The target is an SCP2 domain-containing protein from a Methanomicrobia archaeon, possibly just one domain of it. The site addressed by this antibody Fv spans a helical surface and the neighbouring strands and loops.

Target sequence: MYTLLKQLGIEAEEKGKQELEGPAKAIKTAFYRVLAPIVFNIQTETECYCYIFQKDGSVTLLTELDDKPDVTLIGPYEEVLYLLQTRDKERFEMAQRTRTIKIDTNTFQGSLAVTKLREMFL

Starting Fv, numbered sequentially along each chain: VH: EVQLVESGGDLVKPGGSLKLSCAASGFTFSDSVMSWVRQTPDKRLEWVATIMQDEDLKYYPDSVKGRFTISRDNAKNTLYLQMSSLKSEDSAMYYCARGWSEYLIFLEYWGQGTLVTVSA VL: DIVMTQSPSSLTVTAGEKVTMSCTSSQSLYRRHNELSYLTWYQQKPGQPPKVLIYWASDRASGVPDRFTGSGSGTDFTLTISSVQAEDLAVYYCQNSLTPIFTFGGGTKLELK

Structure prediction before any mutation:
């Protein structure tokens, strides 16, 4: 899982920095200008991770949970790994509806960030 | 100019139902977080509900959870509050408020309110 | 839920006096990742809806006079009016804006002699 999350983090960083070179008033830059830093925990029964998305578009991946996250993805290791490998939006939504995975919004900024986080990873 | 106009406030009996509407103009409604806040006769403010741009993401305090439903129709630029199982404690002026700004996260614009009275 | 407590419940002052009112939260509103406290102050004049006065504990909203100062961090916050004007007759509310469950303080009513 770590190698996958590291690659997804690099991809998110490259895309975010490209978006930040566009118009400062664009709605898609609000994630970085208004909401960031955003703290995104990923919690499974065997492994835990944390992304920190910075205002400048940089992305940090940690191998532990932050104690004050904005958003938390919780689910079984194999299901989370499969969903992030395939980036299958429909299967992700089904897993969420059946409560196989859970997205907790711990802060108001986290609630606003969920749509952008889905775009980054799915 | 941002405008928020509430309607649908009325006198209802305990246990009754009521649906409030908020007509919005002067901003991109679909990009905005919308909230209902009520002010009781003693002038206390109580947050009632929030709906995010993702209209499946909704928040309520325990005092109204299960009784009130916030919804939005982005095609009509309209926010709704469906109230059921009304109690006398629900008597208040109900404000529609916009809670999202591209810079800040607070209730930036408020309507003039619609009055709900729950009385036997 | 984060409980917001305001004191005093009311103040009576003369124009030109300095006024200070407090707001406390049951949990910290401080977000260490950006070093901001997510406390909003609202002003409500008679017959009007509330209006944003201060956000992030200390930043004045557009059009708010310099006599209004927000201060504090974490759990303890203060709104100060350096020289009260007649137009400042209002109720002042603090609000938690950190969590998705918004909560308001009970208000501080400012009255003029």
């Amino acid at each position: 899982m770590y190698t996958l999350l590291k690659q997804l983090g690099i991809e998110a960083e490259e895309k975010g920095k490209q978006e930040l070179e566009g118009p400062a008033k664009a709605i898609k830059t609000a994630f970085y200008r208004v909401l960031a830093p955003i703290v995104f925990n990923i919690q499974t029964e065997t492994e835990c991770y944390c992304y920190i998305f910075q205002k400048d578009g940089s992305v940090t991946l940690l191998t532990e949970l932050d104690d004050k996250p904005d958003v938390t993805l919780i689910g079984p290791y194999e299901e989370v790994l499969y969903l992030l490998q395939t980036r299958d939006k429909e299967r992700f939504e089904m897993a969420q509806r059946t409560r196989t995975i859970k997205i907790d919004t711990n802060t108001f900024q986290g609630s606003l960030a969920v749509t952008k986080l889905r775009e980054m990873f799915l | 100019e941002v405008q928020l106009v509430e309607s649908g406030g009325d006198l209802v009996k305990p246990g009754g139902s009521l649906k409030l509407s908020c007509a919005a103009s002067g901003f991109t409604f679909s990009d905005s977080v919308m909230s209902w806040v009520r002010q009781t006769p003693d002038k206390r403010l109580e947050w009632v509900a929030t709906i995010m741009q993702d209209e499946d993401l909704k928040y309520y305090p325990d005092s109204v959870k299960g009784r009130f439903t916030i919804s939005r129709d982005n095609a009509k630029n309209t926010l709704y509050l469906q109230m059921s199982s009304l109690k006398s404690e629900d008597s208040a002026m109900y404000y529609c408020a916009r809670g999202w700004s591209e810079y800040l996260i607070f209730l930036e614009y408020w309507g003039q309110g619609t009055l709900v009275t729950v009385s036997a | 839920d984060i409980v917001m407590t305001q004191s005093p419940s009311s103040l009576t002052v003369t124009a030109g006096e300095k006024v200070t009112m407090s707001c406390t939260s049951s949990q910290s509103l401080y977000r260490r990742h950006n070093e901001l406290s997510y406390l909003t102050w609202y002003q409500q004049k008679p017959g009007q809806p509330p209006k944003v006065l201060i956000y992030w504990a200390s930043d004045r909203a557009s059009g708010v006079p310099d006599r209004f100062t927000g201060s504090g961090s974490g759990t303890d916050f203060t709104l100060t009016i350096s020289s009260v004007q007649a137009e400042d007759l209002a109720v002042y509310y603090c609000q938690n804006s950190l969590t998705p469950i918004f909560t308001f303080g009970g208000g501080t009513k400012l009255e003029l002699k």

All structures and effects on binding described here are computed predictions, not laboratory measurements.

At the start, heavy V33, M52 and I105 and light P100 and F102 surround target F108. The first light-chain loop faces the acidic target residues D66, D67 and D70. Each step mutates the running best, initially this starting Fv, and is compared with it.

## Step 1

Heavy M52W + light F102I is predicted to be very harmful. Both original residues lie against target F108, and the methionine also meets target S111 and L112. The variant cannot be placed reliably on the target. Tryptophan may crowd this spot, but its effect cannot be separated from that of the isoleucine.

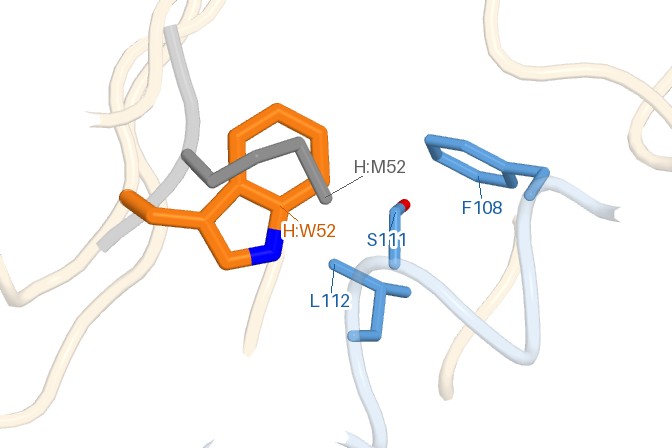
Heavy M52W beside target F108, S111 and L112, with the old side chain gray, the new one orange and target residues blue. Throughout, dashed lines are the polar contacts of just the one model drawn; the discussion ignores those that don't recur across predictions.

## Step 2

With heavy Y59L + heavy L104F + light T99P, predicted binding is greatly reduced. Heavy Y59 hydrogen-bonds to target T105 and S111, whereas the other two positions contribute little direct contact. No dependable complex emerges. Leucine's side chain cannot form hydrogen bonds, a plausible cause, though proline could also distort its loop.

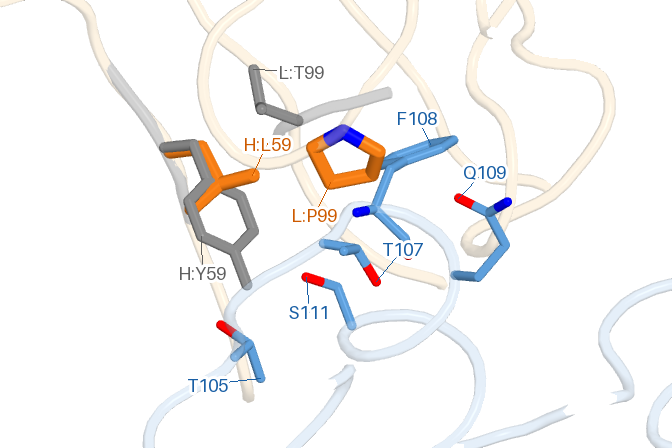
Heavy Y59L + light T99P, overlaid on the earlier pose near target T105, F108 and S111.

## Step 3

Heavy I105F + light R31K + light N34Y gives a large predicted loss. Beforehand, heavy I105 rests on target F108 and Q109, and light N34 grazes target P37. Light R31 hydrogen-bonds to the target P37 backbone and forms a salt bridge with target D70. Lysine keeps the charge but may not bridge both partners as arginine's broad tip does. The new contacts are too uncertain to check this.

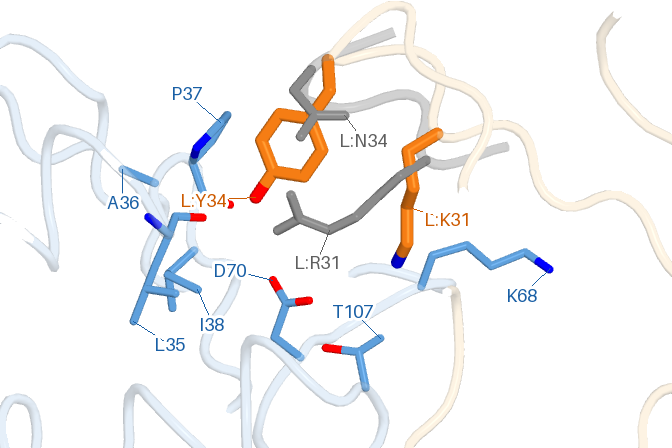
Light N34Y + light R31K, overlaid on the earlier pose near target P37, K68 and D70.

## Step 4

The variant heavy G99T + light R31Q + light Y38V + light F102Q is predicted to bind far more weakly. It removes the charge facing target D70, along with the rings lying on target Q109 and F108; heavy G99 has no lasting contact to lose. Its placement is unresolved, and any of these changes could contribute.

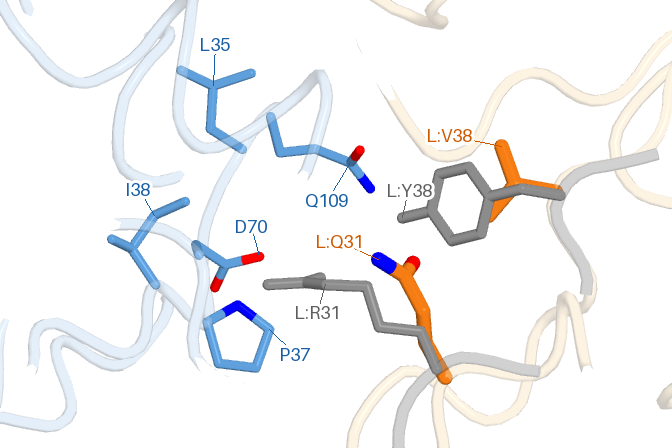
Light R31Q + light Y38V, overlaid on the earlier pose near target P37, D70 and Q109.

## Step 5

Predicted binding falls sharply with light R31N + light S97T + light L98R. Originally, light S97 only brushes the target, and light L98 hydrogen-bonds to target F108, backbone to backbone. The variant has no trustworthy arrangement to inspect, but short, neutral asparagine seems a poor substitute for arginine opposite target D70.

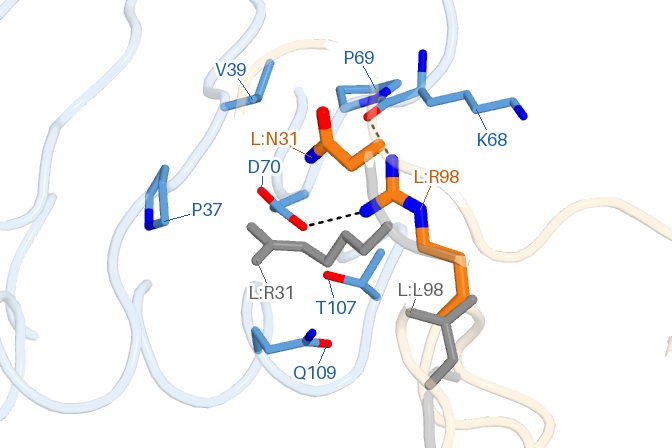
Light L98R + light R31N with target P37, D70, T107 and Q109.

## Step 6

Light R32S + light L98Y + light P100K is predicted to be strongly harmful. Serine cannot reproduce the salt bridges from light R32 to target D66 and D67, and flexible lysine replaces a rigid proline seated on target T107 and F108. Either could explain why no convincing complex forms, leaving the tyrosine's effect unknown.

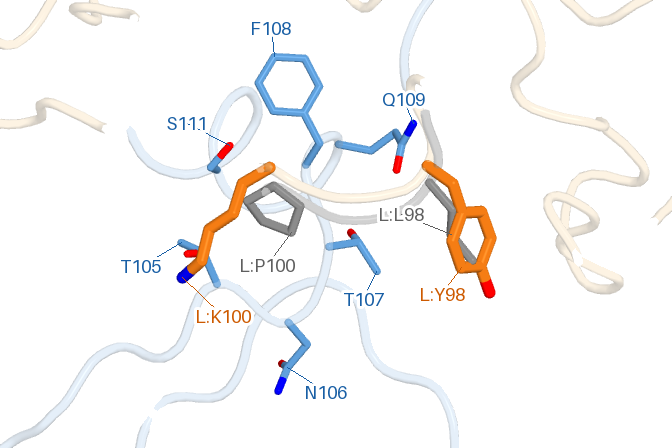
Light P100K + light L98Y with target T105, T107 and F108.

## Step 7

Heavy D54S + heavy Y59S + heavy G99W + light T99W brings a large predicted loss. Of the original residues, only heavy Y59 engages the target substantially. Serine probably lacks its reach toward target T105 and S111, and the tryptophans may not fit, although the new geometry is uncertain. The starting Fv remains the running best.

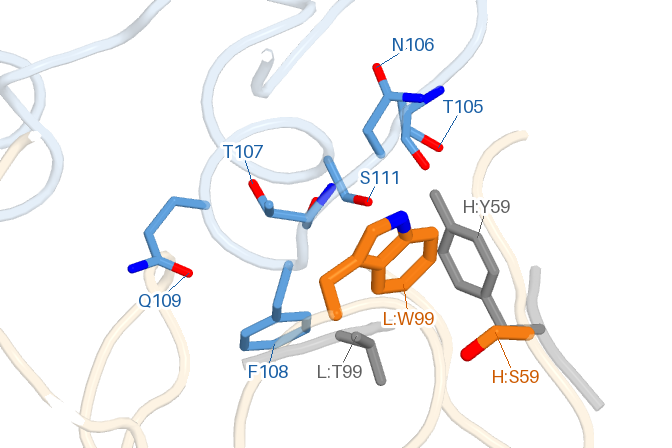
Heavy Y59S + light T99W, overlaid on the earlier pose near target T105, F108 and S111.

## Step 8

Heavy Y103G + light Y38F + light L98Y is predicted to be helpful and becomes the running best. Light Y98 preserves the backbone hydrogen bond with target F108 and adds packing against target T107. Light F38 gives up its hydrogen bond to target Q109 but still leans on it, while heavy position 103 stays peripheral.

The added packing may explain the gain, though no mutation is isolated. Light L98Y also appears in step 6, so a losing combination need not rule out each member.

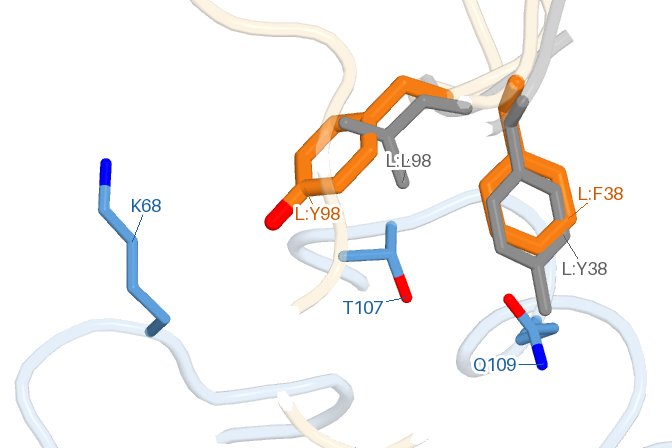
Light L98Y + light Y38F with target K68, T107 and Q109.

## Step 9

With heavy W100D + heavy I105Y + light R31N + light R32S, the Fv is predicted to bind much more weakly. In the running best, heavy W100 contacts target A30, heavy I105 meets target F108 and Q109, and both light-chain arginines pair with target aspartates. The variant finds no reliable position. Removing positive charges while adding a negative one probably suits this acidic site poorly.

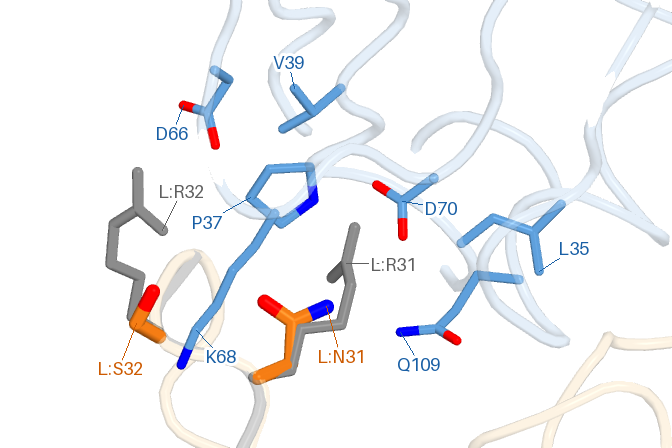
Light R31N + light R32S with target P37, D66 and D70.

## Step 10

Light S97T + light F102R improves predicted binding, and both mutations are carried forward. Threonine, like serine before it, only skims target F108, while arginine takes over phenylalanine's packing against that residue. Arginine can lie favorably against an aromatic ring, but these essentially unchanged contacts do not explain the gain.

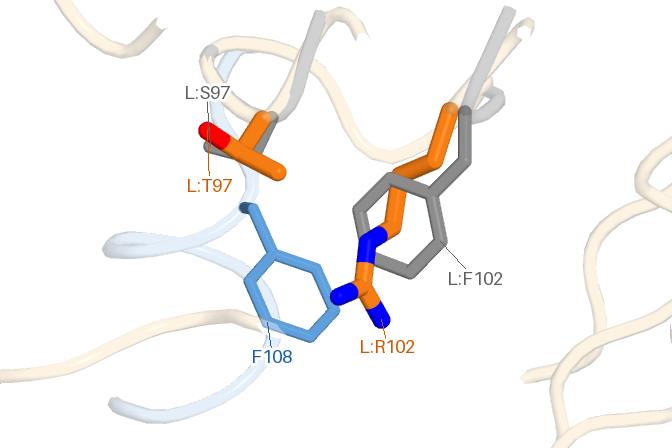
Light F102R + light S97T beside target F108.

## Step 11

Light R32S + light F38K + light P100K + light R102Q is predicted to be very harmful. The salt bridges from light R32 to target D66 and D67 disappear, and light K38 hardly reaches target Q109. Light Q102 still meets target F108, while light K100 trades packing on target T107 and F108 for a hydrogen bond to target T105.

The Fv shifts: heavy M52 leaves target F108, and heavy Y59 loses its bond to target T105. The new contacts, including heavy I105 against target V34, apparently cannot compensate.

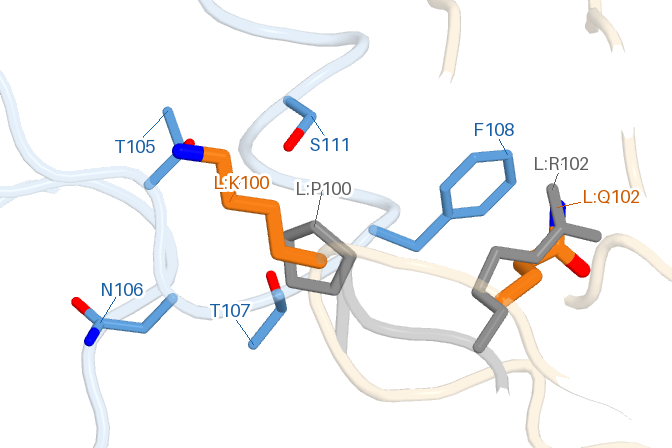
Light P100K + light R102Q with target T105, T107 and F108.

## Step 12

For heavy Y59H + heavy E102W + light N34L + light T99Y, predicted binding is greatly reduced. In the running best, heavy Y59 bonds to target T105 and heavy E102 forms a salt bridge with target R33; the two light positions are marginal. Disturbing those polar contacts may be responsible, but the variant's complex is too uncertain to tell.

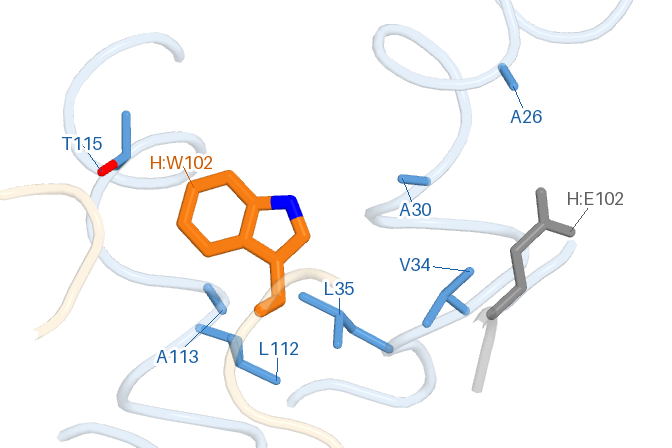
Heavy E102W, overlaid on the earlier pose near target A30, V34, L35 and L112.

## Step 13

Heavy V33A + heavy Y59Q + light Y98F produces a large predicted loss. Light F98 keeps the tyrosine's contacts, which suggests the heavy mutations matter more. Heavy A33 no longer holds target F108, and heavy Q59 bonds to the target S111 backbone instead of target T105.

As the Fv repositions, heavy W47 and T50 reach target F108, but heavy M52 leaves target F108 and S111 for V34, and heavy L57 parts from target V114.

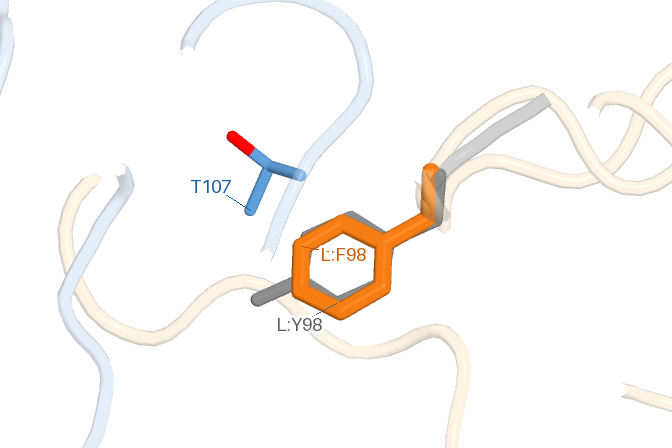
Light Y98F beside target T107.

## Step 14

Heavy S32A + heavy I105F + heavy F106G + light I101T is predicted to bind more tightly and becomes the running best. Where heavy I105 rests only on target F108, phenylalanine also covers target Q109 and L112. Heavy W100 gains contact with target F108 too.

The larger ring plausibly fills this surface better, although the other mutations, which make no stable contact, might help indirectly. Heavy I105F also appears in the losing step 3, so its company seems to matter.

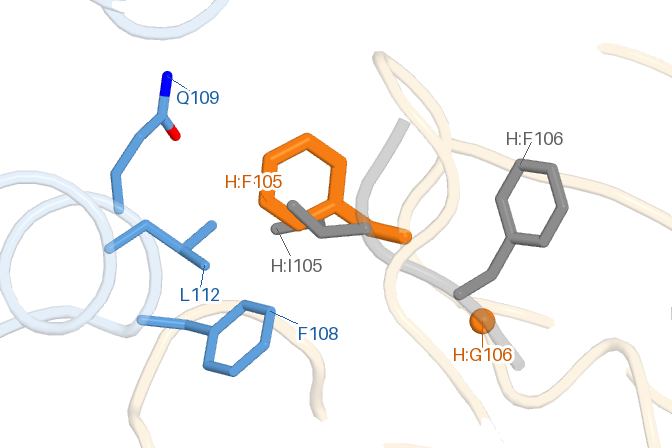
Heavy I105F + heavy F106G with target F108, Q109 and L112.

## What the predictions favor

The best design overall combines steps 8, 10 and 14 and is predicted to bind far more tightly than the start.

Final sequence: VH: EVQLVESGGDLVKPGGSLKLSCAASGFTFSDAVMSWVRQTPDKRLEWVATIMQDEDLKYYPDSVKGRFTISRDNAKNTLYLQMSSLKSEDSAMYYCARGWSEGLFGLEYWGQGTLVTVSA VL: DIVMTQSPSSLTVTAGEKVTMSCTSSQSLYRRHNELSFLTWYQQKPGQPPKVLIYWASDRASGVPDRFTGSGSGTDFTLTISSVQAEDLAVYYCQNTYTPTRTFGGGTKLELK

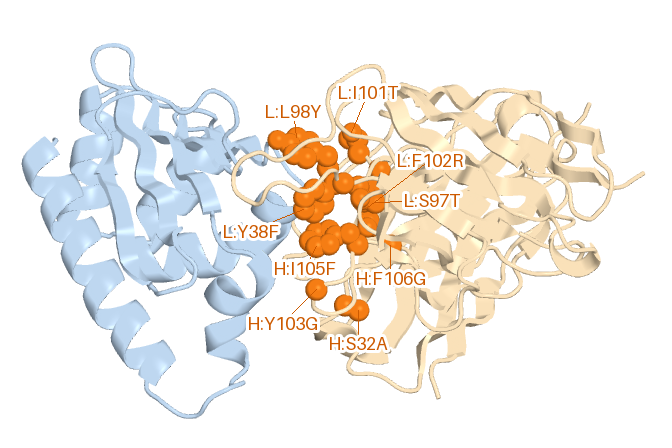
The final complex, with the target pale blue, the binder pale orange and side chains that differ from the start as orange spheres.

The predictions favor a close enclosure of target F108: hydrophobic heavy V33 and M52, aromatic heavy W100 and F105, rigid light P100 and the long side chain of light R102. Rings at light 38 and 98 extend the packing to target Q109 and T107, and light 38 can do without its hydroxyl.

They also favor keeping the polar anchors. Light R31 and R32 supply positive charge to target D70, D66 and D67, light H33 bonds to target D66, and heavy Y59 reaches target T105 with its hydroxyl.

The changes to avoid are replacing either of those arginines or heavy Y59, and putting lysine at light 100. Every variant that does so shows a large predicted loss, though always alongside other mutations. The predicted gains all preserve these residues while adjusting the packing around target F108.